Student: The target is a YozE family protein from an unclassified Sphingomonas: MTMFSATDDRYLKTEQPFGRWLIGQVAREDAIGALARSAKADSKFPKDGDFEAISRRLNDLQAEGEMHVALEDAEGAWLSS

The starting nanobody, numbered sequentially along its chain, is: QVKLQESGGGLVQPGESLTLSCAVSVRDFEVAFFGWYRQAPGKQREMVASITRTRFPAYLDSVKGRFTVSRDNTKNTVKLQMNSLKPEDTAIYYCNAIERERGGLEHYWGQGTQVTVSS

A model of the two together, with the target as the first chain:
């Protein structure tokens, strides 16, 4: 099981906040793309947010489980980009 | 055939506690997400608590601090500890699991377990 934190060396080297990277993924044809399009349409989306901030927003919206799974996948993709 | 079985529901008084449990019949598949949902008569179903494979649990605001979700990946079980129960917690509680499969995500639902908190 992989956990990411603010002290992860890959995390420190990433130039875009996770939220800003995510809303840029709208062209993807997978679940990350669907999440990105929902995030871009959300006026309250935490664009400068980390995983926790975005997860809290999904909870506030009562997002379905697929969105939470997609968020985990998106963080992995962001850190590998 | 994957099946989810909820247990632990019942009738309790306000302030009491219950532990709900949900077990997946097949122990060798990877559960990406467990969710506890509830639905009271005449109301929309709402997600009460959820937990993914790698991240902290999430909770509905009205249960935060009272409910705790946990999972045992060895046994593919999820539990919901419900403390300080209130009449508004009265509902049928459903377990949801999401499995990763070739071609996407598969959803599984339990049949539900009744939780009743009397006044």
């Amino acid at each position: 099981m992989t956990m990411f934190s603010a002290t992860d060396d890959r995390y420190l080297k990433t130039e875009q906040p996770f939220g800003r990277w995510l809303i840029g993924q709208v062209a993807r044809e997978d679940a990350i793309g669907a999440l990105a399009r929902s995030a871009k349409a959300d006026s309250k989306f935490p664009k400068d947010g980390d995983f926790e901030a975005i997860s809290r927003r999904l909870n506030d919206l009562q997002a379905e489980g697929e969105m939470h799974v997609a968020l985990e996948d998106a963080e992995g993709a962001w850190l590998s980009s | 055939q994957v099946k989810l079985q909820e247990s632990g529901g019942g009738l309790v008084q306000p302030g009491e506690s219950l532990t709900l449990s949900c077990a997946v019949s097949v122990r060798d598949f990877e559960v990406a997400f467990f969710g506890w949902y509830r639905q009271a008569p005449g109301k929309q179903r709402e997600m009460v608590a959820s937990i993914t494979r790698t991240r902290f649990p999430a909770y509905l605001d009205s249960v935060k601090g009272r409910f705790t979700v946990s999972r045992d990946n060895t046994k593919n079980t999820v539990k919901l500890q419900m403390n300080s129960l209130k009449p508004e917690d009265t509902a049928i509680y459903y377990c949801n699991a999401i499995e990763r499969e070739r071609g996407g995500l598969e959803h599984y639902w339990g049949q539900g377990t009744q939780v009743t908190v009397s006044s």

Tutor: All the structures and binding outcomes we discuss are computed predictions, and none comes from a measurement.

Student: What do the nanobody mutations p.Phe56His and p.Ala58Asn do in the first round?

Tutor: Both lie in CDR2, where Phe56 has no lasting contact and Ala58 only grazes target Asn59. The pair is predicted to improve binding greatly and becomes our template, the design we build on. His56 rests against target Phe51 and hydrogen-bonds to Glu52 and Ser55, while Asn58 bonds to target Ser55 and packs against Asn59. These new polar contacts probably outweigh a lost backbone bond between binder Thr54 and target Glu72.

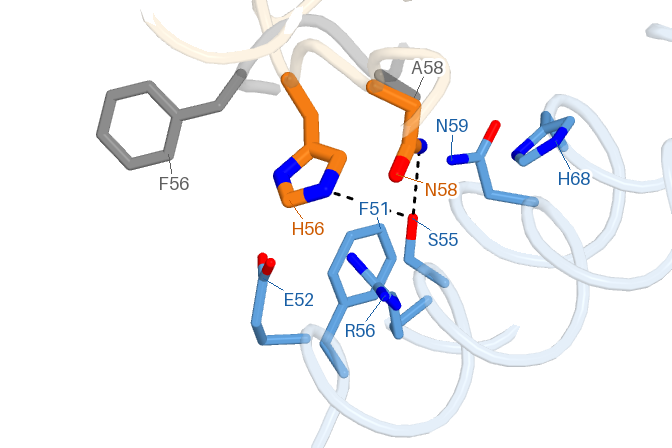
Mutations p.Phe56His and p.Ala58Asn near target Phe51, Glu52, Ser55 and Asn59, with old side chains gray, new ones orange and target residues blue. Here and below, any dashes link polar atoms that lie close in one sampled model; the text goes by what most predictions agree on, which may be fewer bonds.

Student: What about p.Ala32Pro, p.Thr52Leu and p.Thr54Ser?

Tutor: Ala32 in CDR1 touches target Val69, and both CDR2 threonines pack against and hydrogen-bond to target Glu72. The calculation favors this variant, making it the template. Pro32 keeps its predecessor's contact, Ser54 keeps the hydrogen bond, and Leu52 spreads across target His68, Val69 and Glu72. That broader packing may be the gain, although binder Met47 loses its backbone bond to target Gln62.

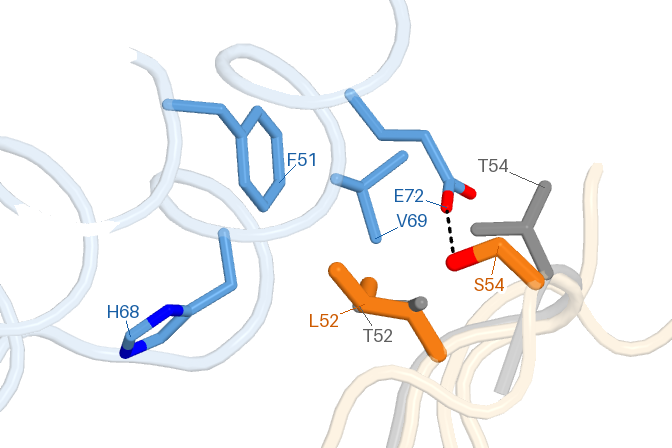
Mutations p.Thr52Leu and p.Thr54Ser beside target His68, Val69 and Glu72.

Student: How do p.Leu52Tyr and p.Asn58Glu fare?

Tutor: Leu52 covers that helical patch, and Asn58 engages target Ser55 and Asn59. The result is expected to be a far weaker binder, so the template stands. No reliable pose emerges, leaving only guesses: tyrosine may be too bulky, and glutamate adds negative charge against an acidic target.

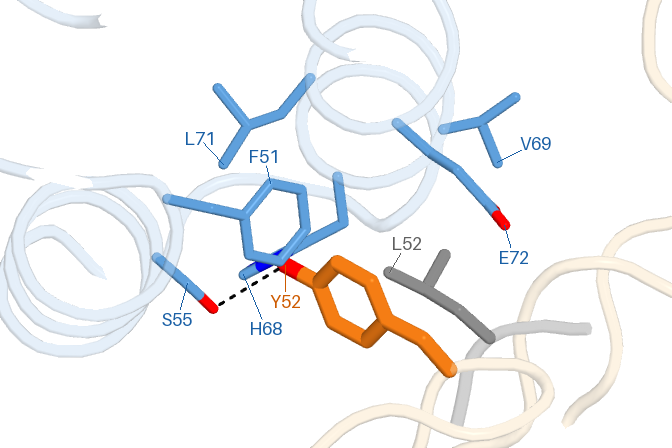
Mutation p.Leu52Tyr with target Phe51, His68, Val69 and Glu72.

Student: And p.Asn58Gln with p.Ile98Pro?

Tutor: Asn58 bonds to target Ser55, while Ile98 in CDR3 lies against target Gly65 and Glu66. This pair is strongly disfavored by the calculation. Both replacements keep their partners and binder Met47 regains its bond, but binder Phe33, Leu52 and His56 lose packing against target Val69, His68 and Phe51, respectively. A longer amide or proline's constrained backbone may shift the whole fit.

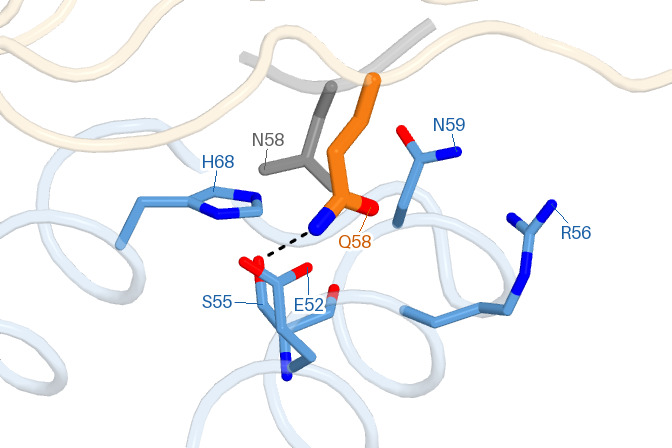
Mutation p.Asn58Gln near target Ser55 and Asn59.

Student: What happens with p.Phe33Met and p.Leu105Val?

Tutor: Phe33 in CDR1 covers target Gly65, His68 and Val69, and Leu105 in CDR3 meets target Glu66 and Val69. The variant badly underperforms the template in silico. Met33 misses target His68, Val105 misses target Val69, and binder His107 stops packing against target Glu66. A flat ring probably suits the helix surface left open by glycine, and valine may simply be too short.

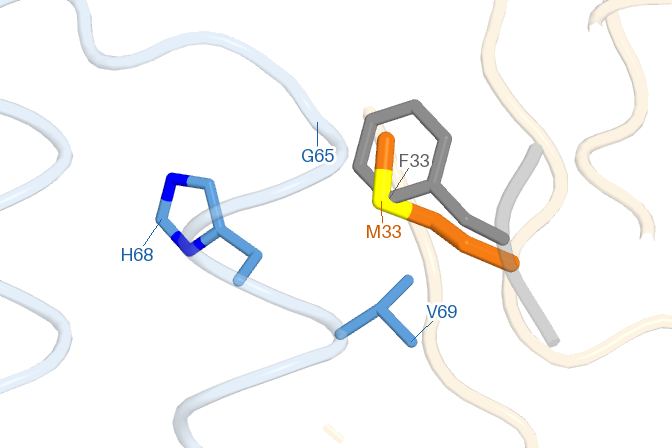
Mutation p.Phe33Met facing target Gly65, His68 and Val69.

Student: The next round combines p.Ser54Thr, p.Tyr59Trp and p.Ile98Val. What follows?

Tutor: Ser54 hydrogen-bonds to target Glu72, Tyr59 in CDR2 has a backbone bond to target Asn59, and Ile98 touches target Gly65 and Glu66. Together the mutations are predicted to impair binding. Both bonds survive, but Val98 loses target Glu66, and binder His56 loses target Phe51 and Glu52. Binder Arg55 now reaches target Phe51 and Glu75, and Met47 recovers its bond, apparently without compensating.

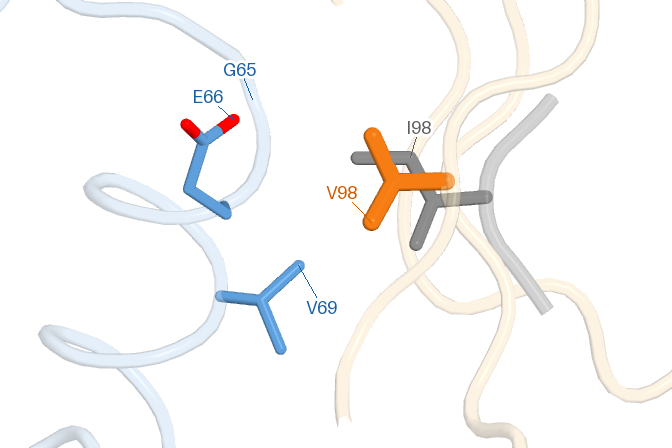
Mutation p.Ile98Val beside target Gly65, Glu66 and Val69.

Student: What do p.Arg55Gly and p.His107Ser do?

Tutor: Arg55 in CDR2 has no stable partner in the template, while His107 in CDR3 packs against and hydrogen-bonds to target Glu66. This design outperforms the template in silico and replaces it. Gly55 makes no lasting contact, Ser107 only brushes target Glu66, and binder Met47 regains its backbone bond to target Gln62. The contacts hardly explain the gain, though glycine might let CDR2 settle more comfortably.

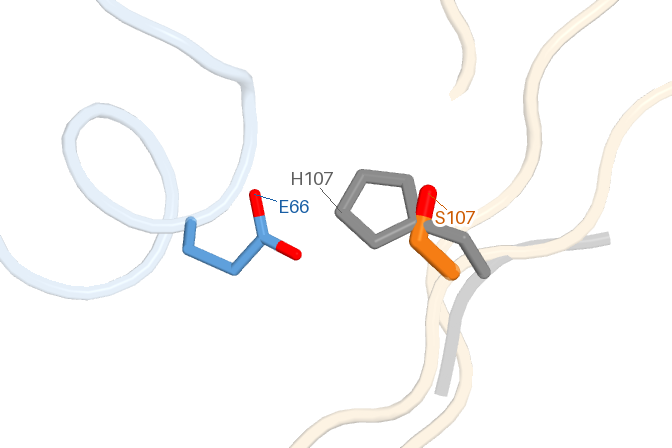
Mutation p.His107Ser next to target Glu66.

Student: How about p.Phe33Lys and p.Asn58Asp?

Tutor: Phe33 sits over target Gly65, His68 and Val69, and Asn58 bonds to target Ser55. The calculation heavily disfavors the pair and finds no dependable pose. Burying charges where neutral groups fit is plausibly costly, and aspartate also lacks asparagine's hydrogen-bond donor.

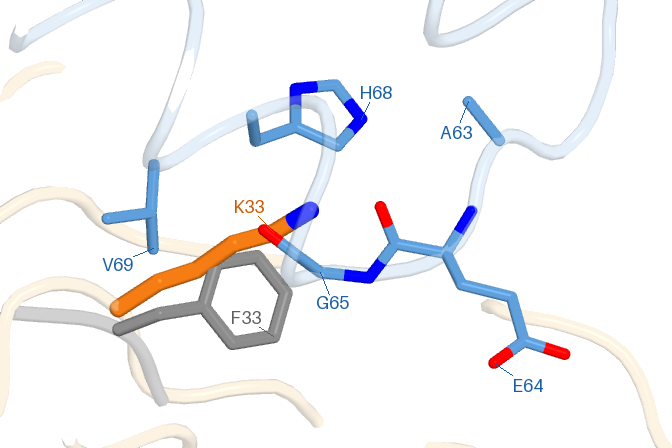
Mutation p.Phe33Lys laid onto the earlier design's pose, near target Gly65, His68 and Val69.

Student: And p.Phe33Leu with p.Leu52Ile?

Tutor: Phe33 has those same partners, and Leu52 in this template touches target Phe51, His68 and Glu72. The variant is expected to be a weaker binder. Ile52 retains its neighbors, but Leu33 misses target His68 and binder Met47 loses its bond, despite some added packing elsewhere. Hydrophobicity alone seems not to replace the ring.

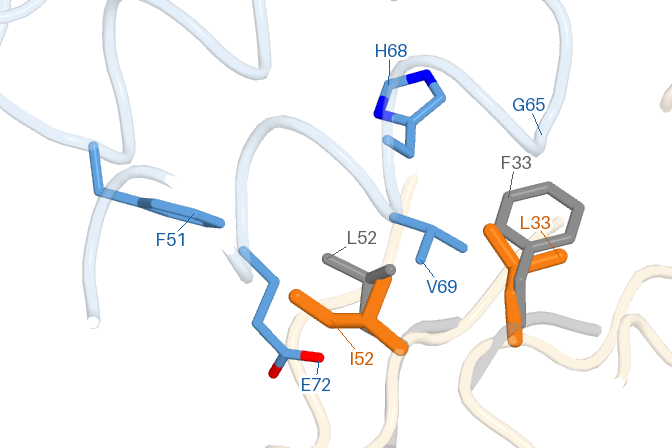
Mutations p.Leu52Ile and p.Phe33Leu among target Phe51, Gly65, His68, Val69 and Glu72.

Student: What comes of p.Asn58Ile and p.Arg100Lys?

Tutor: Asn58 engages target Ser55 and Asn59, and Arg100 in CDR3 forms a salt bridge with target Asp73. These mutations are predicted to impair binding. Lys100 preserves the bridge, while Ile58 packs against target Asn59 and His68 but cannot bond to Ser55. Losing that polar match may be the cost, along with binder Met47's backbone bond.

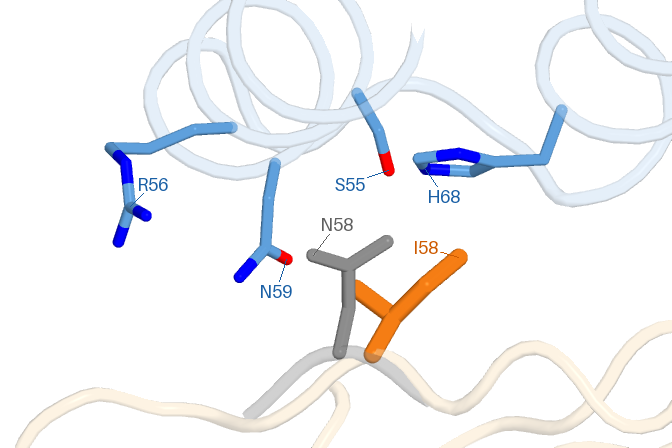
Mutation p.Asn58Ile with target Ser55, Asn59 and His68.

Student: What about p.Pro32Ile and p.Ile98Val?

Tutor: Pro32 leans on target Val69, and Ile98 on target Gly65 and Glu66. The pair underperforms in silico. Those contacts persist, and binder Met47 picks up target Glu64, but binder Leu52 parts from target Phe51. The contacts give no clear cause, though a subtle change in loop shape is possible.

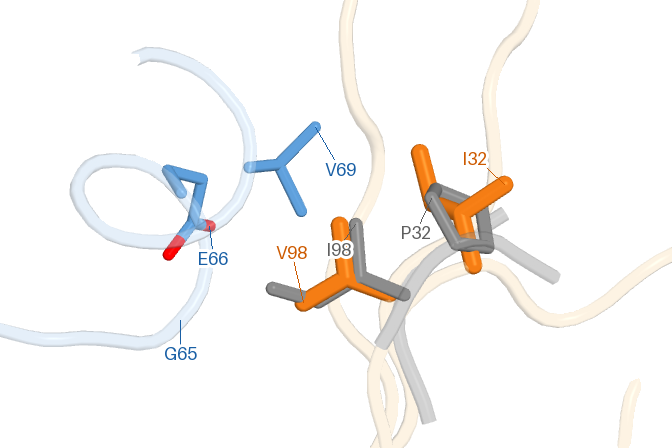
Mutations p.Ile98Val and p.Pro32Ile near target Gly65, Glu66 and Val69.

Student: How does the round with p.Phe33Arg and p.Ser54Asn go?

Tutor: Phe33 spans target Gly65, His68 and Val69, and Ser54 holds target Glu72 through backbone and side-chain hydrogen bonds. This combination is disfavored by the calculation. Asn54 keeps both bonds and adds packing, but Arg33 misses target His68, which may again matter. Binder His56 also switches its hydrogen bond from target Glu52 to Ser55, and binder Met47's bond disappears.

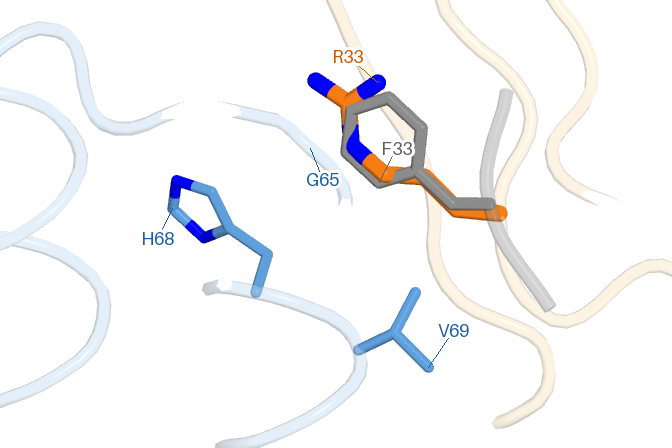
Mutation p.Phe33Arg beside target Gly65, His68 and Val69.

Student: And p.His56Phe, p.Glu101Ile and p.Glu106Gln?

Tutor: His56 touches target Phe51 and bonds to Glu52, while neither CDR3 glutamate has a steady partner. Predicted binding is essentially unchanged, and the template stays. Phe56 packs against target Phe51, Glu52 and Ser55, perhaps offsetting the lost hydrogen bond, and Ile101 and Gln106 remain unengaged. This hints that Asn58 matters more than His56 in the first round, though neither is tested alone.

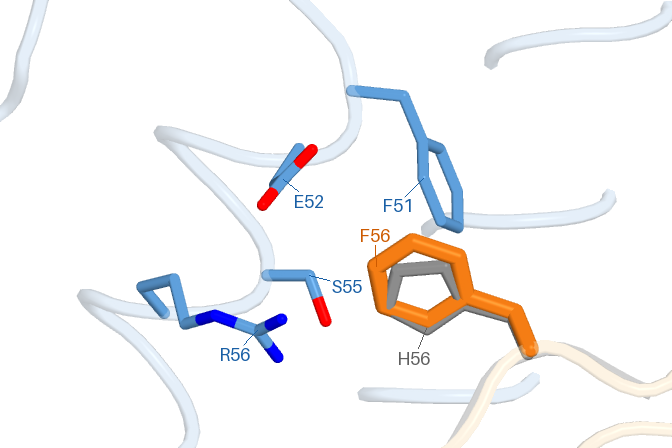
Mutation p.His56Phe with target Phe51, Glu52 and Ser55.

Student: What if p.Pro32Ile comes with p.Ile98Arg?

Tutor: Pro32 contacts target Val69, and Ile98 covers target Gly65 and Glu66. This design is expected to be a much weaker binder. Ile32 keeps its contact, Arg98 forms salt bridges with target Glu64 and Glu66, and binder Asn58 reaches target His68. However, binder Phe33, Leu52 and Met47 lose target His68, Phe51 and Gln62, respectively. Pairing charges apparently cannot repay the disturbed packing.

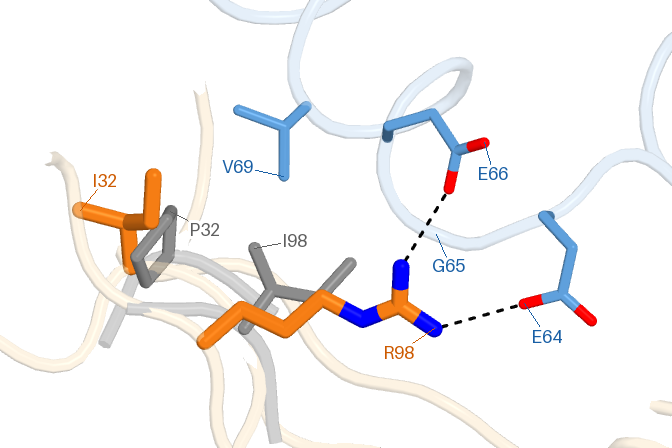
Mutations p.Ile98Arg and p.Pro32Ile near target Glu64, Gly65, Glu66 and Val69.

Student: What do p.Pro32Gly and p.Leu52Ser bring?

Tutor: Pro32 rests on target Val69, and Leu52 on target Phe51, His68 and Glu72. The variant underperforms the template in silico. Gly32 only skims the target, and Ser52 trades leucine's packing for a hydrogen bond to target Glu72. Lost nonpolar surface is the likely cost, despite extra packing by binder His56 and Ile98.

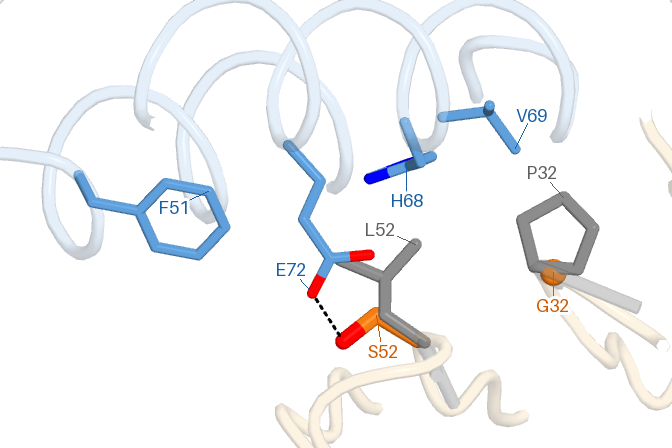
Mutations p.Leu52Ser and p.Pro32Gly with target Phe51, His68, Val69 and Glu72.

Student: How about p.Pro32Leu, p.Ser54Thr and p.His56Phe?

Tutor: On the target, Pro32 meets Val69, Ser54 bonds to Glu72, and His56 engages Phe51 and Glu52. The set is predicted to impair binding severely. Leu32 loses steady contact and Thr54 scarcely reaches target Glu72, while Phe56 packs as in its earlier round. New contacts from binder Tyr37, Met47 and Arg53 suggest a shifted pose. Since Phe56 is tolerated in that earlier combination, suspicion falls on the other two mutations.

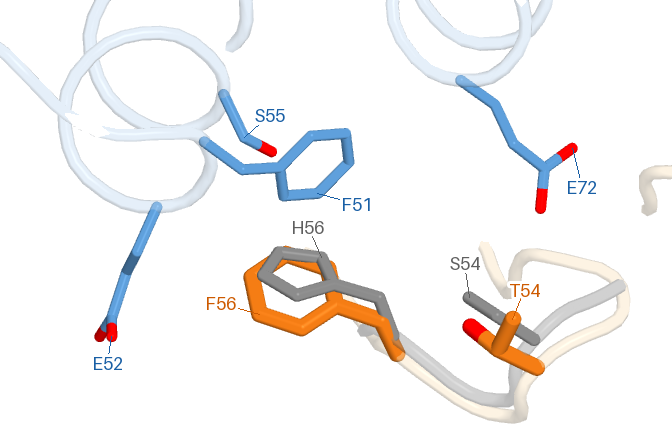
Mutations p.His56Phe and p.Ser54Thr beside target Phe51, Glu52, Ser55 and Glu72.

Student: And p.Phe34Leu, p.His56Gln and p.Ile98Val?

Tutor: Phe34 in CDR1 has no lasting target contact, His56 meets target Phe51 and Glu52, and Ile98 meets target Gly65 and Glu66. The calculation strongly disfavors this variant. The contacts do not explain it, since all persist and Val98 even adds target Val69. Leu34 stays off the target, so perhaps phenylalanine there supports the nanobody's own structure.

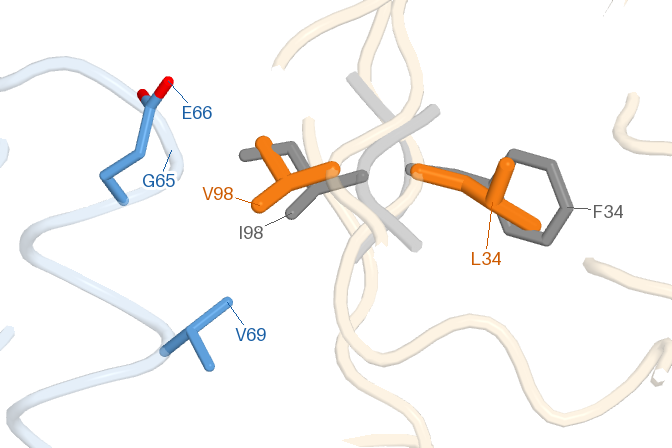
Mutations p.Ile98Val and p.Phe34Leu with target Gly65, Glu66 and Val69.

Student: What happens with p.Arg53Asn, p.Ser54Ala and p.Asn58Leu?

Tutor: Arg53 in CDR2 grazes target Glu72, Ser54 bonds to it, and Asn58 bonds to target Ser55. A weaker binder is expected. Asn53 remains marginal, Ala54 keeps only the backbone bond, and Leu58 packs against target Ser55 and Asn59 without bonding. These polar target residues probably prefer hydrogen-bonding partners.

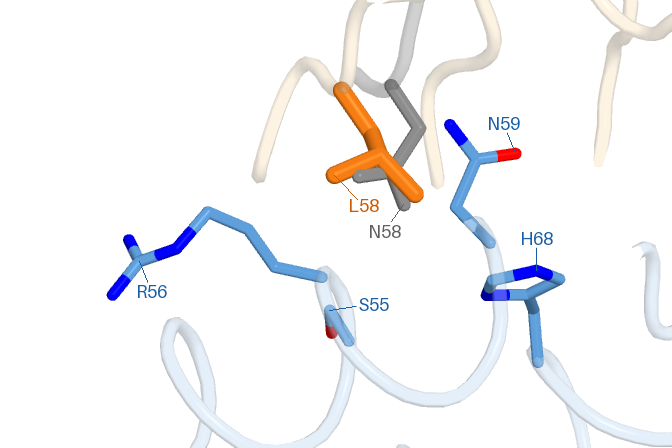
Mutation p.Asn58Leu near target Ser55 and Asn59.

Student: How do p.His56Asn and p.Leu105Lys fare?

Tutor: His56 engages target Phe51 and Glu52, and Leu105 lies against target Glu66 and Val69. The pair underperforms in silico by a wide margin. Asn56 only brushes target Phe51 and Ser55. Lys105 keeps target Val69 and gains a salt bridge to Asp73, but leaves Glu66. Once more, a new charge pair seems a poor exchange for packing.

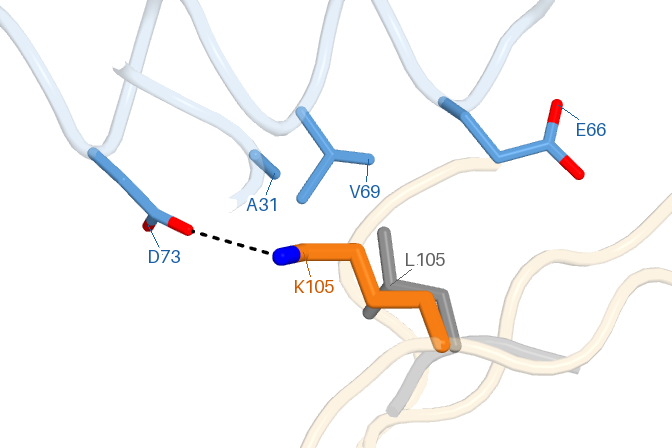
Mutation p.Leu105Lys beside target Glu66, Val69 and Asp73.

Student: Which design is best overall?

Tutor: It is the template from round seven, which is expected to be a far stronger binder than the start and has a confidently predicted interface. It carries p.Ala32Pro, p.Thr52Leu, p.Thr54Ser, p.Arg55Gly, p.Phe56His, p.Ala58Asn and p.His107Ser.

Its sequence is: QVKLQESGGGLVQPGESLTLSCAVSVRDFEVPFFGWYRQAPGKQREMVASILRSGHPNYLDSVKGRFTVSRDNTKNTVKLQMNSLKPEDTAIYYCNAIERERGGLESYWGQGTQVTVSS

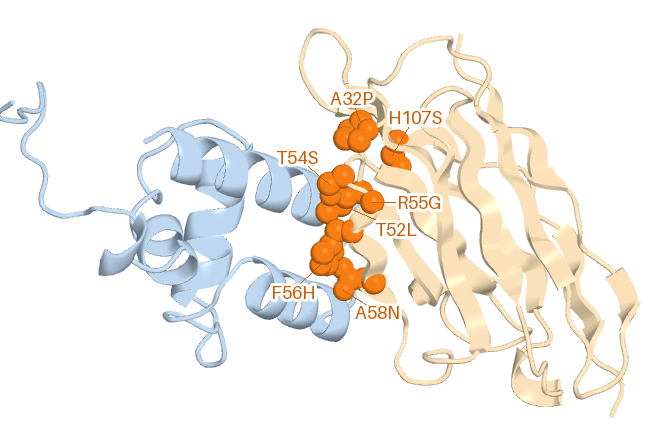
The whole final complex, with the target pale blue, the binder pale orange and side chains that differ from the start as orange spheres.

Student: So what does this target want from a binder?

Tutor: The predictions favor close nonpolar packing on the target helix bearing Gly65, Glu66, His68 and Val69. The binder supplies it with proline at 32, an aromatic ring at 33, leucines at 52 and 105, and isoleucine at 98.

Around that patch, they favor well-matched polar groups: binder Ser54's small hydroxyl for target Glu72, binder Asn58's neutral amide for target Ser55, and a positive charge at binder position 100 for target Asp73. Binder position 56 appears to suit a ring, histidine or phenylalanine, against target Phe51. Backbone bonds from binder Met47 and Tyr59 to target Gln62 and Asn59 complete the interface.

Because the mutations come in groups, each preference is an inference. With that caution, the predictions argue against replacing binder Phe33 or Asn58, shrinking the packing side chains, or swapping them for charged ones to gain salt bridges, however acidic the target looks.